The target is a type II toxin-antitoxin system PemK/MazF family toxin from Thermodesulfobacteriota.

Target sequence: MYSRGAVFFDDNFRYLNTPGETGEKILILINTPKSDDHLILVKTTSQQHSKPQLPGCIDSHHKIFYMPVGSDILSKNTWIQLDDHFLFQQQHAAKVFKHLGNLKPKTIKNIVDCFLLHNEDDLSPIIKNMILPPVSQGIQALAAKFNNKR

Starting nanobody, numbered sequentially: QVQLQESGGGLVQPGGSLRLSCAASGFTVSTYVVGWFRQAPGKEREFVAASDWRRGSTNYADSVKGRFTISTDNAKNTVYLQMNSLNSGDTAVYYCAAVEGGAVYRGLEASALYWGQGTQVTVSS

The predicted pose of the binder on its target:
Amino acid sequence: MYSRGAVFFDDNFRYLNTPGETGEKILILINTPKSDDHLILVKTTSQQHSKPQLPGCIDSHHKIFYMPVGSDILSKNTWIQLDDHFLFQQQHAAKVFKHLGNLKPKTIKNIVDCFLLHNEDDLSPIIKNMILPPVSQGIQALAAKFNNKR
Amino acid sequence: QVQLQESGGGLVQPGGSLRLSCAASGFTVSTYVVGWFRQAPGKEREFVAASDWRRGSTNYADSVKGRFTISTDNAKNTVYLQMNSLNSGDTAVYYCAAVEGGAVYRGLEASALYWGQGTQVTVSS
């Protein structure tokens, strides 16, 4: 079952804009998908140039979250690259991704907060609604109460 | 509401050309990865071309490289697929699809959030 903070491994991750090579990537799920939702993933690297300072959300220009070894389940210092996100259908992910484990709840909360801090204004409402945690969704629902449903 | 509508399909002779259009509403095509897929009868849907305007990249399936060109008209919020030197192997329903965020070539079809309804291209003598 998919929940935000799930950590995946893809041994053949290929960017659309990268010349013909594929590579291994660790990916982090930043949403808890409903039955038909896509997974929303961010990529990581362990090979970032280290001027590593403090853990956590770093410099808005590069949109990075630093997760040092020992702070969570990953075995290397990890830079989470929040300048992009990737969508995958759940059925595709089940065939391709290997589940490595789940980040601690506080770690994934801090990553999602960092992602939204840097990207919220550029996200479509549909994607934003799939990422927002329950508390933020509650606030968003109050703001929208005059427009719809219940 | 996000919608994609393909047009421009039809019957064409081998060696001929067609230009497909994908008109988008509910989002700006220049902020999404927009791609074209096709499905021939009895076959699985296959990738044709995609453009990632934000990152300045385009990609084509090997079977269409040099013959097909993807382009965008931002004023009309429309993505085009120019198809030249058509042959019988190009006969299919052509779909456009849109992805928000980064596109992964191996998973592009699985990444698409929105799909058009398709337009038929038939290449026959």

All structures and binding outcomes here are computed predictions, not measurements.

## Trial 1

The replacement is Val104 to Gln, in CDR3, where valine packs against target Phe13, Arg14, Phe86 and Phe88. Predicted engagement of the target wanes, and the starting design remains the baseline. The variant has no reliable pose. A longer, polar side chain probably suits this aromatic patch poorly.

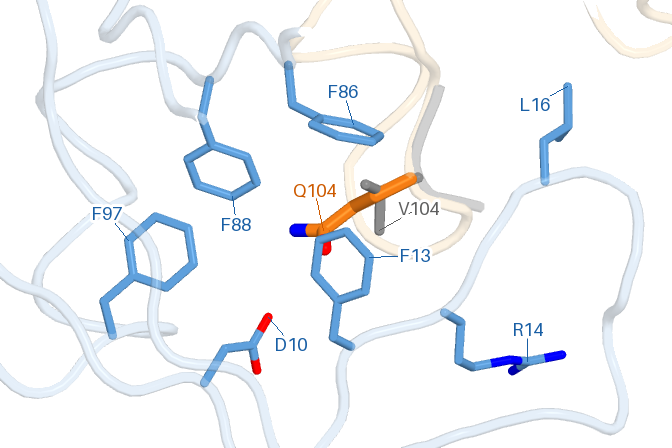
Val104 to Gln near target Phe13, Phe86 and Phe88, with the old side chain gray, the new one orange and target residues blue. Each close-up shows one of several predicted models, with close polar atoms joined by dashes; some don't hold up in repeat predictions, and the text doesn't count them.

## Trial 2

This trial pairs Arg55 to His, in CDR2, with Gly102 to Asp, in CDR3. Arg55 touches target Asn17 and forms a salt bridge with target Asp84, while the Gly102 backbone hydrogen-bonds to target Asp84 and His85.

The bottom line is much poorer predicted binding, and both are dropped. No dependable pose emerges, but removing a positive charge and adding a negative one near the target's Asp84 is plausibly unfavorable.

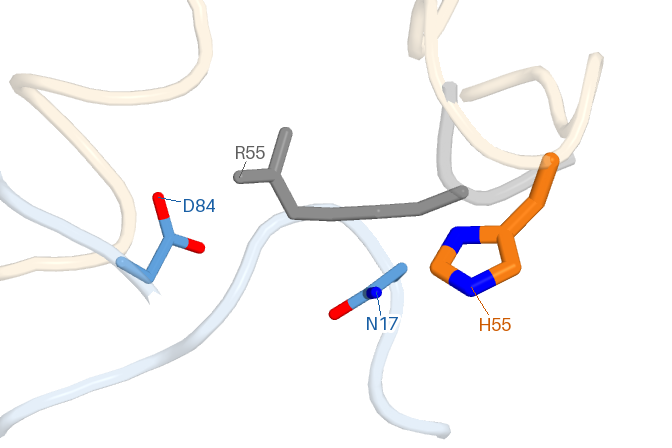
Arg55 to His, with target Asn17 and Asp84.

## Trial 3

The replacement is Tyr32 to Ser, in CDR1, where tyrosine only grazes target Ser124. The interface is predicted to become stronger, and this variant becomes the baseline.

Ser32 makes no lasting contact, but CDR3 shifts. Binder Val99 now packs on target Leu87, and Ala103 meets target His85 and Phe86, while Glu100 loses some contacts. Removing the bulky ring may let the loop settle differently.

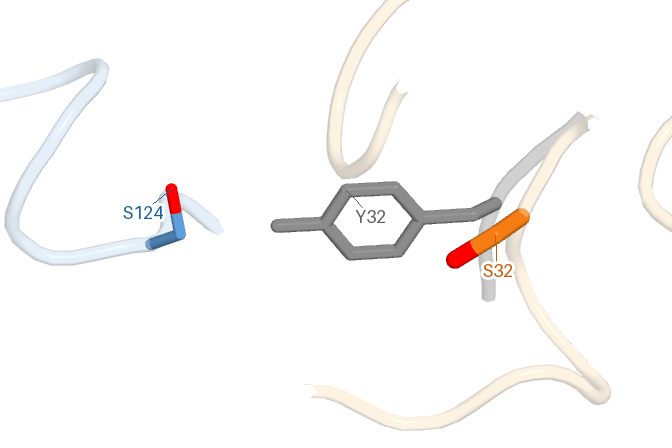
Tyr32 to Ser, with target Ser124.

## Trial 4

Ser57 to Gly, in CDR2, accompanies Ser111 to Val, in CDR3. Ser57 brushes target Leu16, and Ser111 hydrogen-bonds to target His38 and the backbone of target Leu87.

The variant may well bind less tightly than the baseline, by prediction, and is set aside. Its pose is uncertain. Valine lacks the hydroxyl that bonds to the target backbone, though the added glycine could also matter.

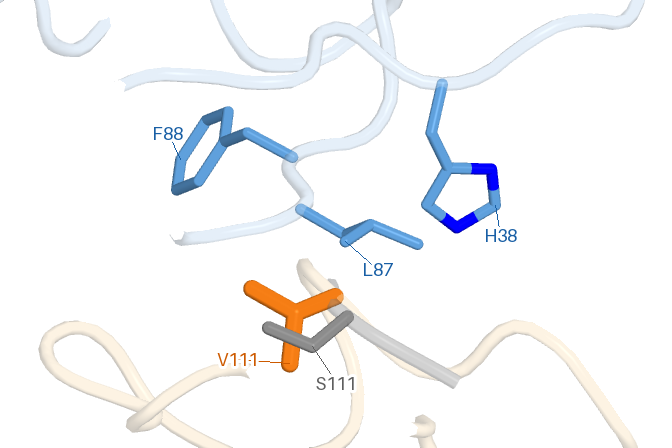
Ser111 to Val, with target His38, Leu87 and Phe88.

## Trial 5

The replacements are Gly101 to Trp, Tyr105 to Leu and Ala112 to Arg, all in CDR3. The backbones of Gly101 and Ala112 bond to target His85 and His38, respectively. In this baseline, Tyr105 bonds to target Asp10 and sits among target Phe13, Leu27, Phe86, Phe88 and Phe97.

The variant is predicted to bind far worse and is discarded. It has no credible pose. Crowding at the two small positions and loss of the tyrosine's contacts are both possible causes.

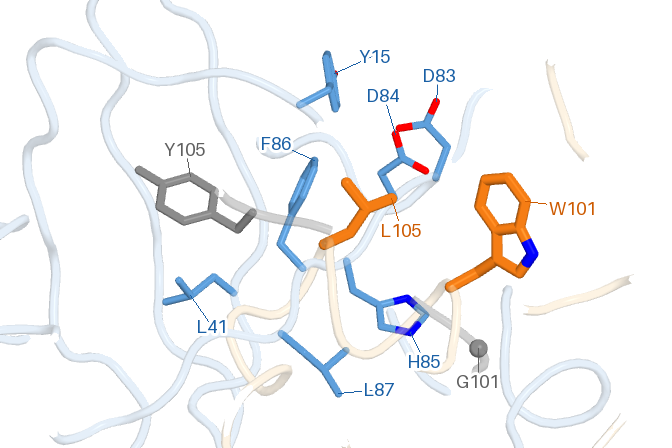
Tyr105 to Leu and Gly101 to Trp, with target Asp84, His85, Phe86 and Leu87.

## Trial 6

The replacement is Val104 to Thr. In the current pose, the valine packs on target Leu16. Predicted affinity comes out behind the baseline, so valine stays.

Thr104 lies against target Phe13, Arg14, Phe86 and Phe88, as valine did at the start, and the contacts that Val99 and Ala103 gained in trial 3 disappear. The cost may come from this return toward the earlier loop arrangement.

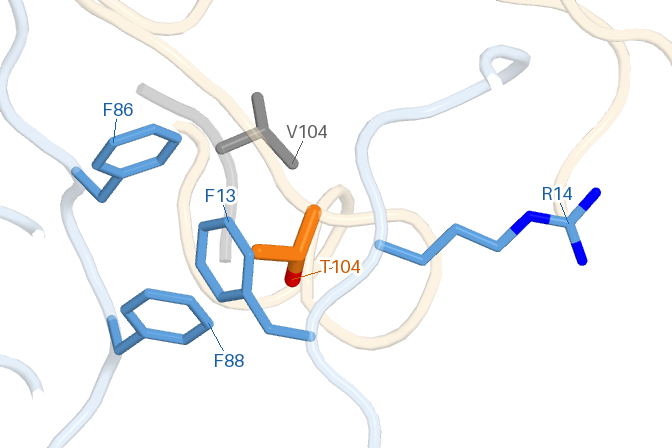
Val104 to Thr, with target Phe13, Arg14, Phe86 and Phe88.

## Trial 7

Val99 to Tyr and Ala112 to Asn both alter CDR3. Val99 packs on target Leu87, and the Ala112 backbone bonds to target His38.

Modelled engagement falls sharply, and neither is kept. With no trustworthy pose, the cause is unclear, though either larger side chain could crowd this part of the interface.

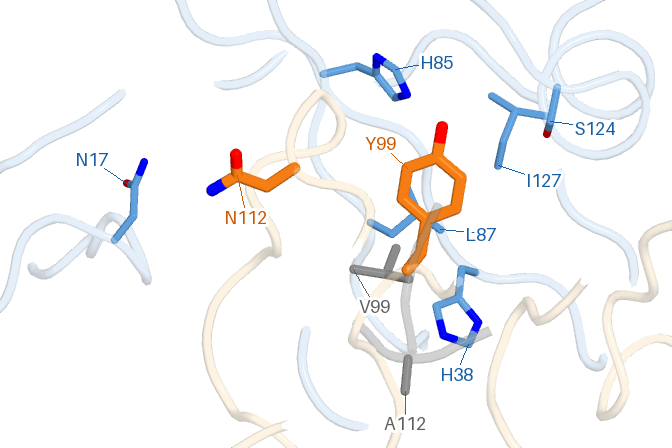
Val99 to Tyr and Ala112 to Asn, with target His38, His85 and Leu87.

## Trial 8

Ser51 to Lys and Arg55 to Lys both alter CDR2. Ser51 has no stable target contact, while Arg55 packs on target Tyr15 and pairs with target Asp84. The net result is improved predicted binding, and both enter the baseline.

Lys55 keeps the salt bridge, and Lys51 stays off the target. Binder Arg106 also no longer sits close to the like-charged target Arg14. Reduced repulsion may help, but neither replacement can be credited alone.

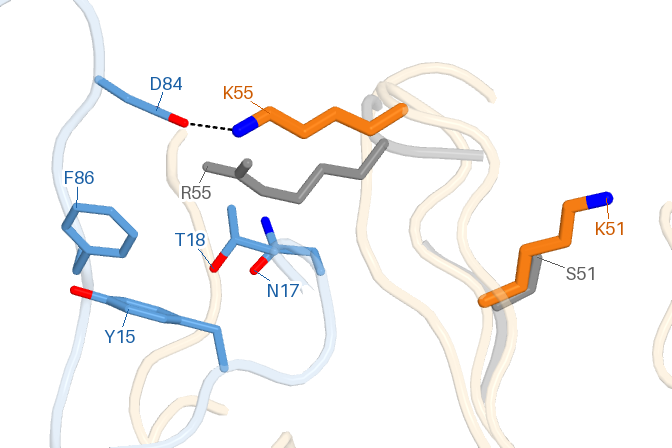
Arg55 to Lys and Ser51 to Lys, with target Tyr15, Asn17 and Asp84.

## Trial 9

This trial combines Val33 to Ile, in CDR1, with Ala103 to Thr and Val104 to Thr. Val33 grazes target Leu16, and Val104 packs on it. Ala103 touches target Phe86 and makes backbone bonds with target His85 and Leu87.

The modelled interface strengthens, and all three are carried forward. Ile33 and Thr103 pack on target Leu16, to which Thr103 also makes a backbone bond, and Thr104 meets target Phe13 and Arg14. Since Thr104 alone was unfavorable in trial 6, its value seems to depend on context, perhaps on other residues covering that leucine.

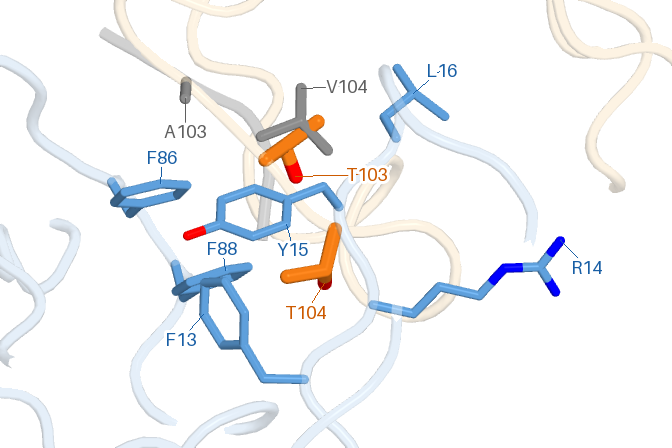
Ala103 to Thr and Val104 to Thr, with target Phe13, Arg14 and Leu16.

## Trial 10

The replacements are Gly102 to Ser, Gly107 to Asn and Leu108 to Val, all in CDR3. The Gly102 backbone bonds to target Asp84 and His85, Gly107 skims target Phe88 and His92, and Leu108 packs on target Leu16.

Predictions suggest a far looser hold than the baseline's, so none is retained. No convincing pose forms. Losing two glycines may strain the loop, and the shorter valine may fail to reach the target.

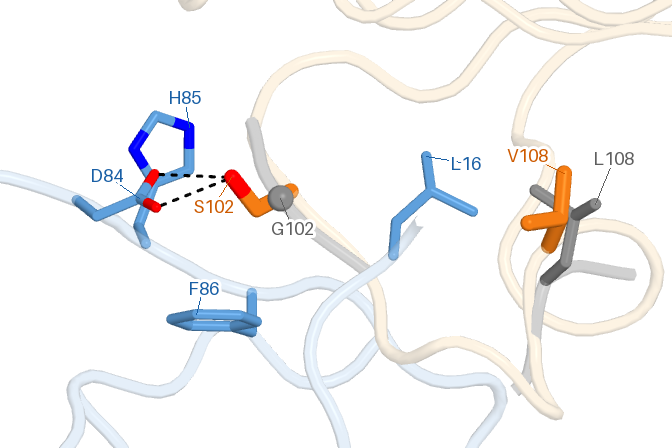
Gly102 to Ser and Leu108 to Val, with target Leu16, Asp84 and His85.

## Trial 11

Thr103 to Val, Ser111 to Tyr and Leu113 to Ser all alter CDR3. Thr103 holds target Leu16, Ser111 bonds to the backbone of target Leu87, and Leu113 packs on target His38 and Leu87.

The variant is expected to bind much worse, and the baseline stands. The pose is unresolved, but a bulky ring at 111 and lost hydrophobic packing at 113 could each disrupt the contacts around the target's Leu87.

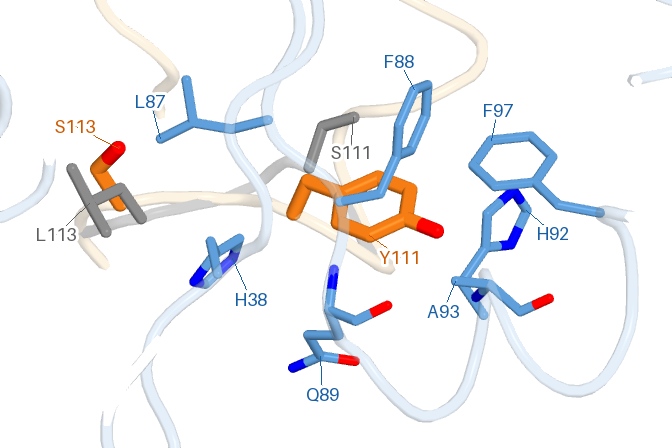
Ser111 to Tyr and Leu113 to Ser, with target His38, Leu87 and Phe88.

## Trial 12

Gly102 to Ala is paired with Tyr105 to His. Gly102 makes backbone bonds to target Asp84 and His85, and Tyr105 now packs on target Arg14 and bonds to its backbone. Computed affinity comes out ahead, making this the baseline.

Ala102 keeps the bond to target His85 and adds packing on target Tyr15 and Phe86. His105 touches target Asn12, Arg14 and Thr22, with an extra hydrogen bond to the Arg14 backbone. A methyl group beside aromatic rings and a compact polar ring against a polar loop may both contribute.

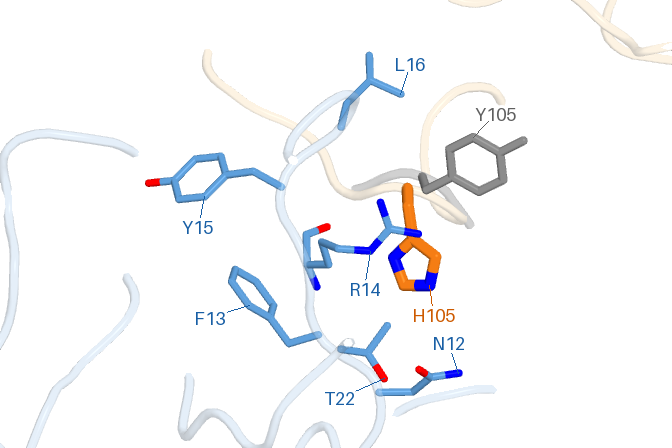
Tyr105 to His, with target Asn12, Arg14 and Thr22.

## Trial 13

The replacements are Ser32 to Tyr, Val99 to Thr and His105 to Tyr. Only His105 steadily contacts the target, at Asn12, Arg14 and Thr22. Predicted engagement weakens greatly, and all three are dropped.

Tyr32 and Thr99 make only glancing contacts, and Tyr105 retains just target Arg14. Binder Arg54, in CDR2, also loses a salt bridge to target Asp84. Losing these polar contacts may explain the decline.

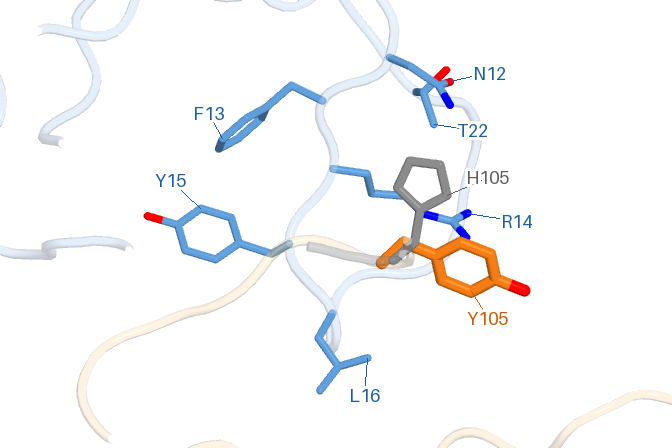
His105 to Tyr, with target Asn12, Arg14 and Thr22.

## Trial 14

The replacement is Arg106 to Tyr, in CDR3. The arginine forms a salt bridge with target Asp10 and packs on target Asn12 and Val96. The upshot is far poorer predicted binding, so arginine stays.

Tyr106 hydrogen-bonds to target Asp10 and packs on target Phe88 and Val96, while binder Ala110 loses its bond to target His38. Neutral contacts apparently cannot substitute for the charge pair.

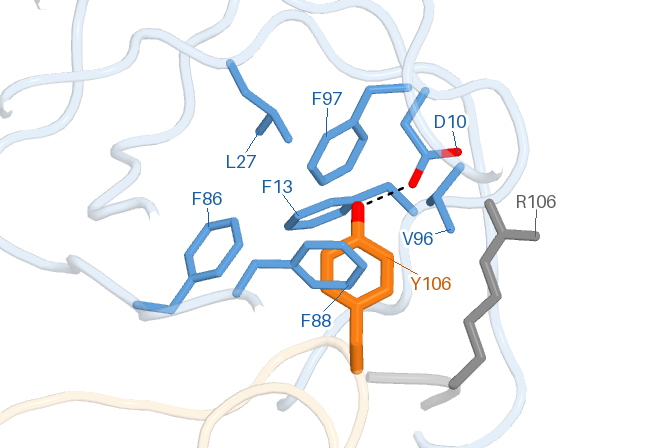
Arg106 to Tyr, with target Asp10, Phe88 and Val96.

## Trial 15

Trp53 to Gln, in CDR2, joins Val99 to Thr and His105 to Tyr. Trp53 and Val99 have no persistent target contacts, while His105 lies against target Asn12, Arg14 and Thr22. The interface is predicted to become much weaker, and the baseline is unchanged.

Gln53 stays clear of the target, and Thr99 grazes target Leu87. Tyr105 moves among target Phe13, Phe88 and Phe97 and bonds to target Asp10. Meanwhile, Thr103 loses target Leu16 and Arg54 loses its salt bridge, which may outweigh the new packing. Trial 13 shares two of these replacements, so neither is isolated.

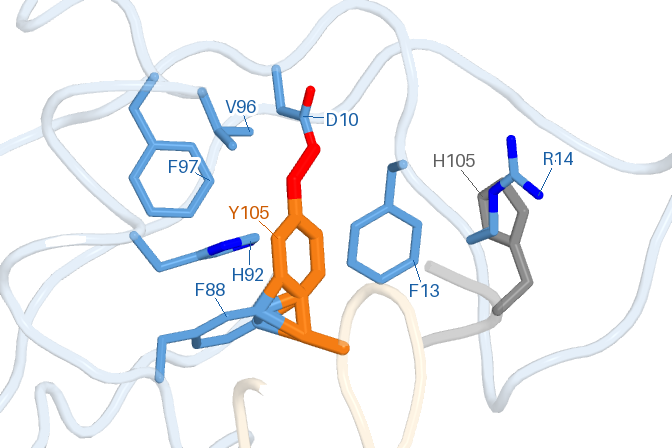
His105 to Tyr, with target Asp10, Phe13, Phe88 and Phe97.

## The resulting design

The best design comes from trial 12 and carries Ser32, Ile33, Lys51, Lys55, Ala102, Thr103, Thr104 and His105. It is predicted to bind far better than the start, with a confidently modelled interface.

Final sequence: QVQLQESGGGLVQPGGSLRLSCAASGFTVSTSIVGWFRQAPGKEREFVAAKDWRKGSTNYADSVKGRFTISTDNAKNTVYLQMNSLNSGDTAVYYCAAVEGATTHRGLEASALYWGQGTQVTVSS

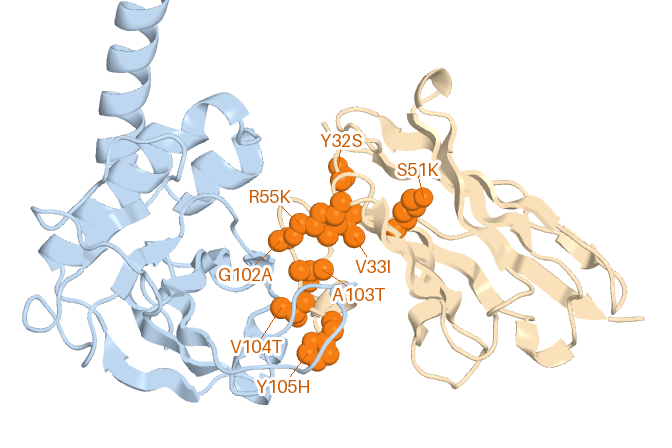
The final complex, with the target pale blue, the binder pale orange and side chains that differ from the start as orange spheres.

## What the predictions favor

CDR3 carries most of the interface. The predictions favor small Ala102 against target Tyr15 and Phe86, Thr103 on target Leu16, compact Thr104 against target Phe13, Phe86 and Phe88, and polar His105 along target Arg14. These were gained in combinations and are best kept together.

They also favor positive charges facing the target's acids: Arg106 at Asp10, and a basic CDR2 residue, here Arg54, at Asp84. Around target His38, Leu87 and Gln89, they favor small residues at binder positions 110 to 112, including the Ser111 hydroxyl, followed by hydrophobic Leu113. Binder Glu100 and Tyr114 add contacts with target Ser124, Ile126 and Ile127.

Single replacements argue against tyrosine at 32 or 106 and glutamine at 104. Combined trials suggest, less firmly, avoiding aspartate or serine at 102 and larger side chains at 99, 101, 111 and 112.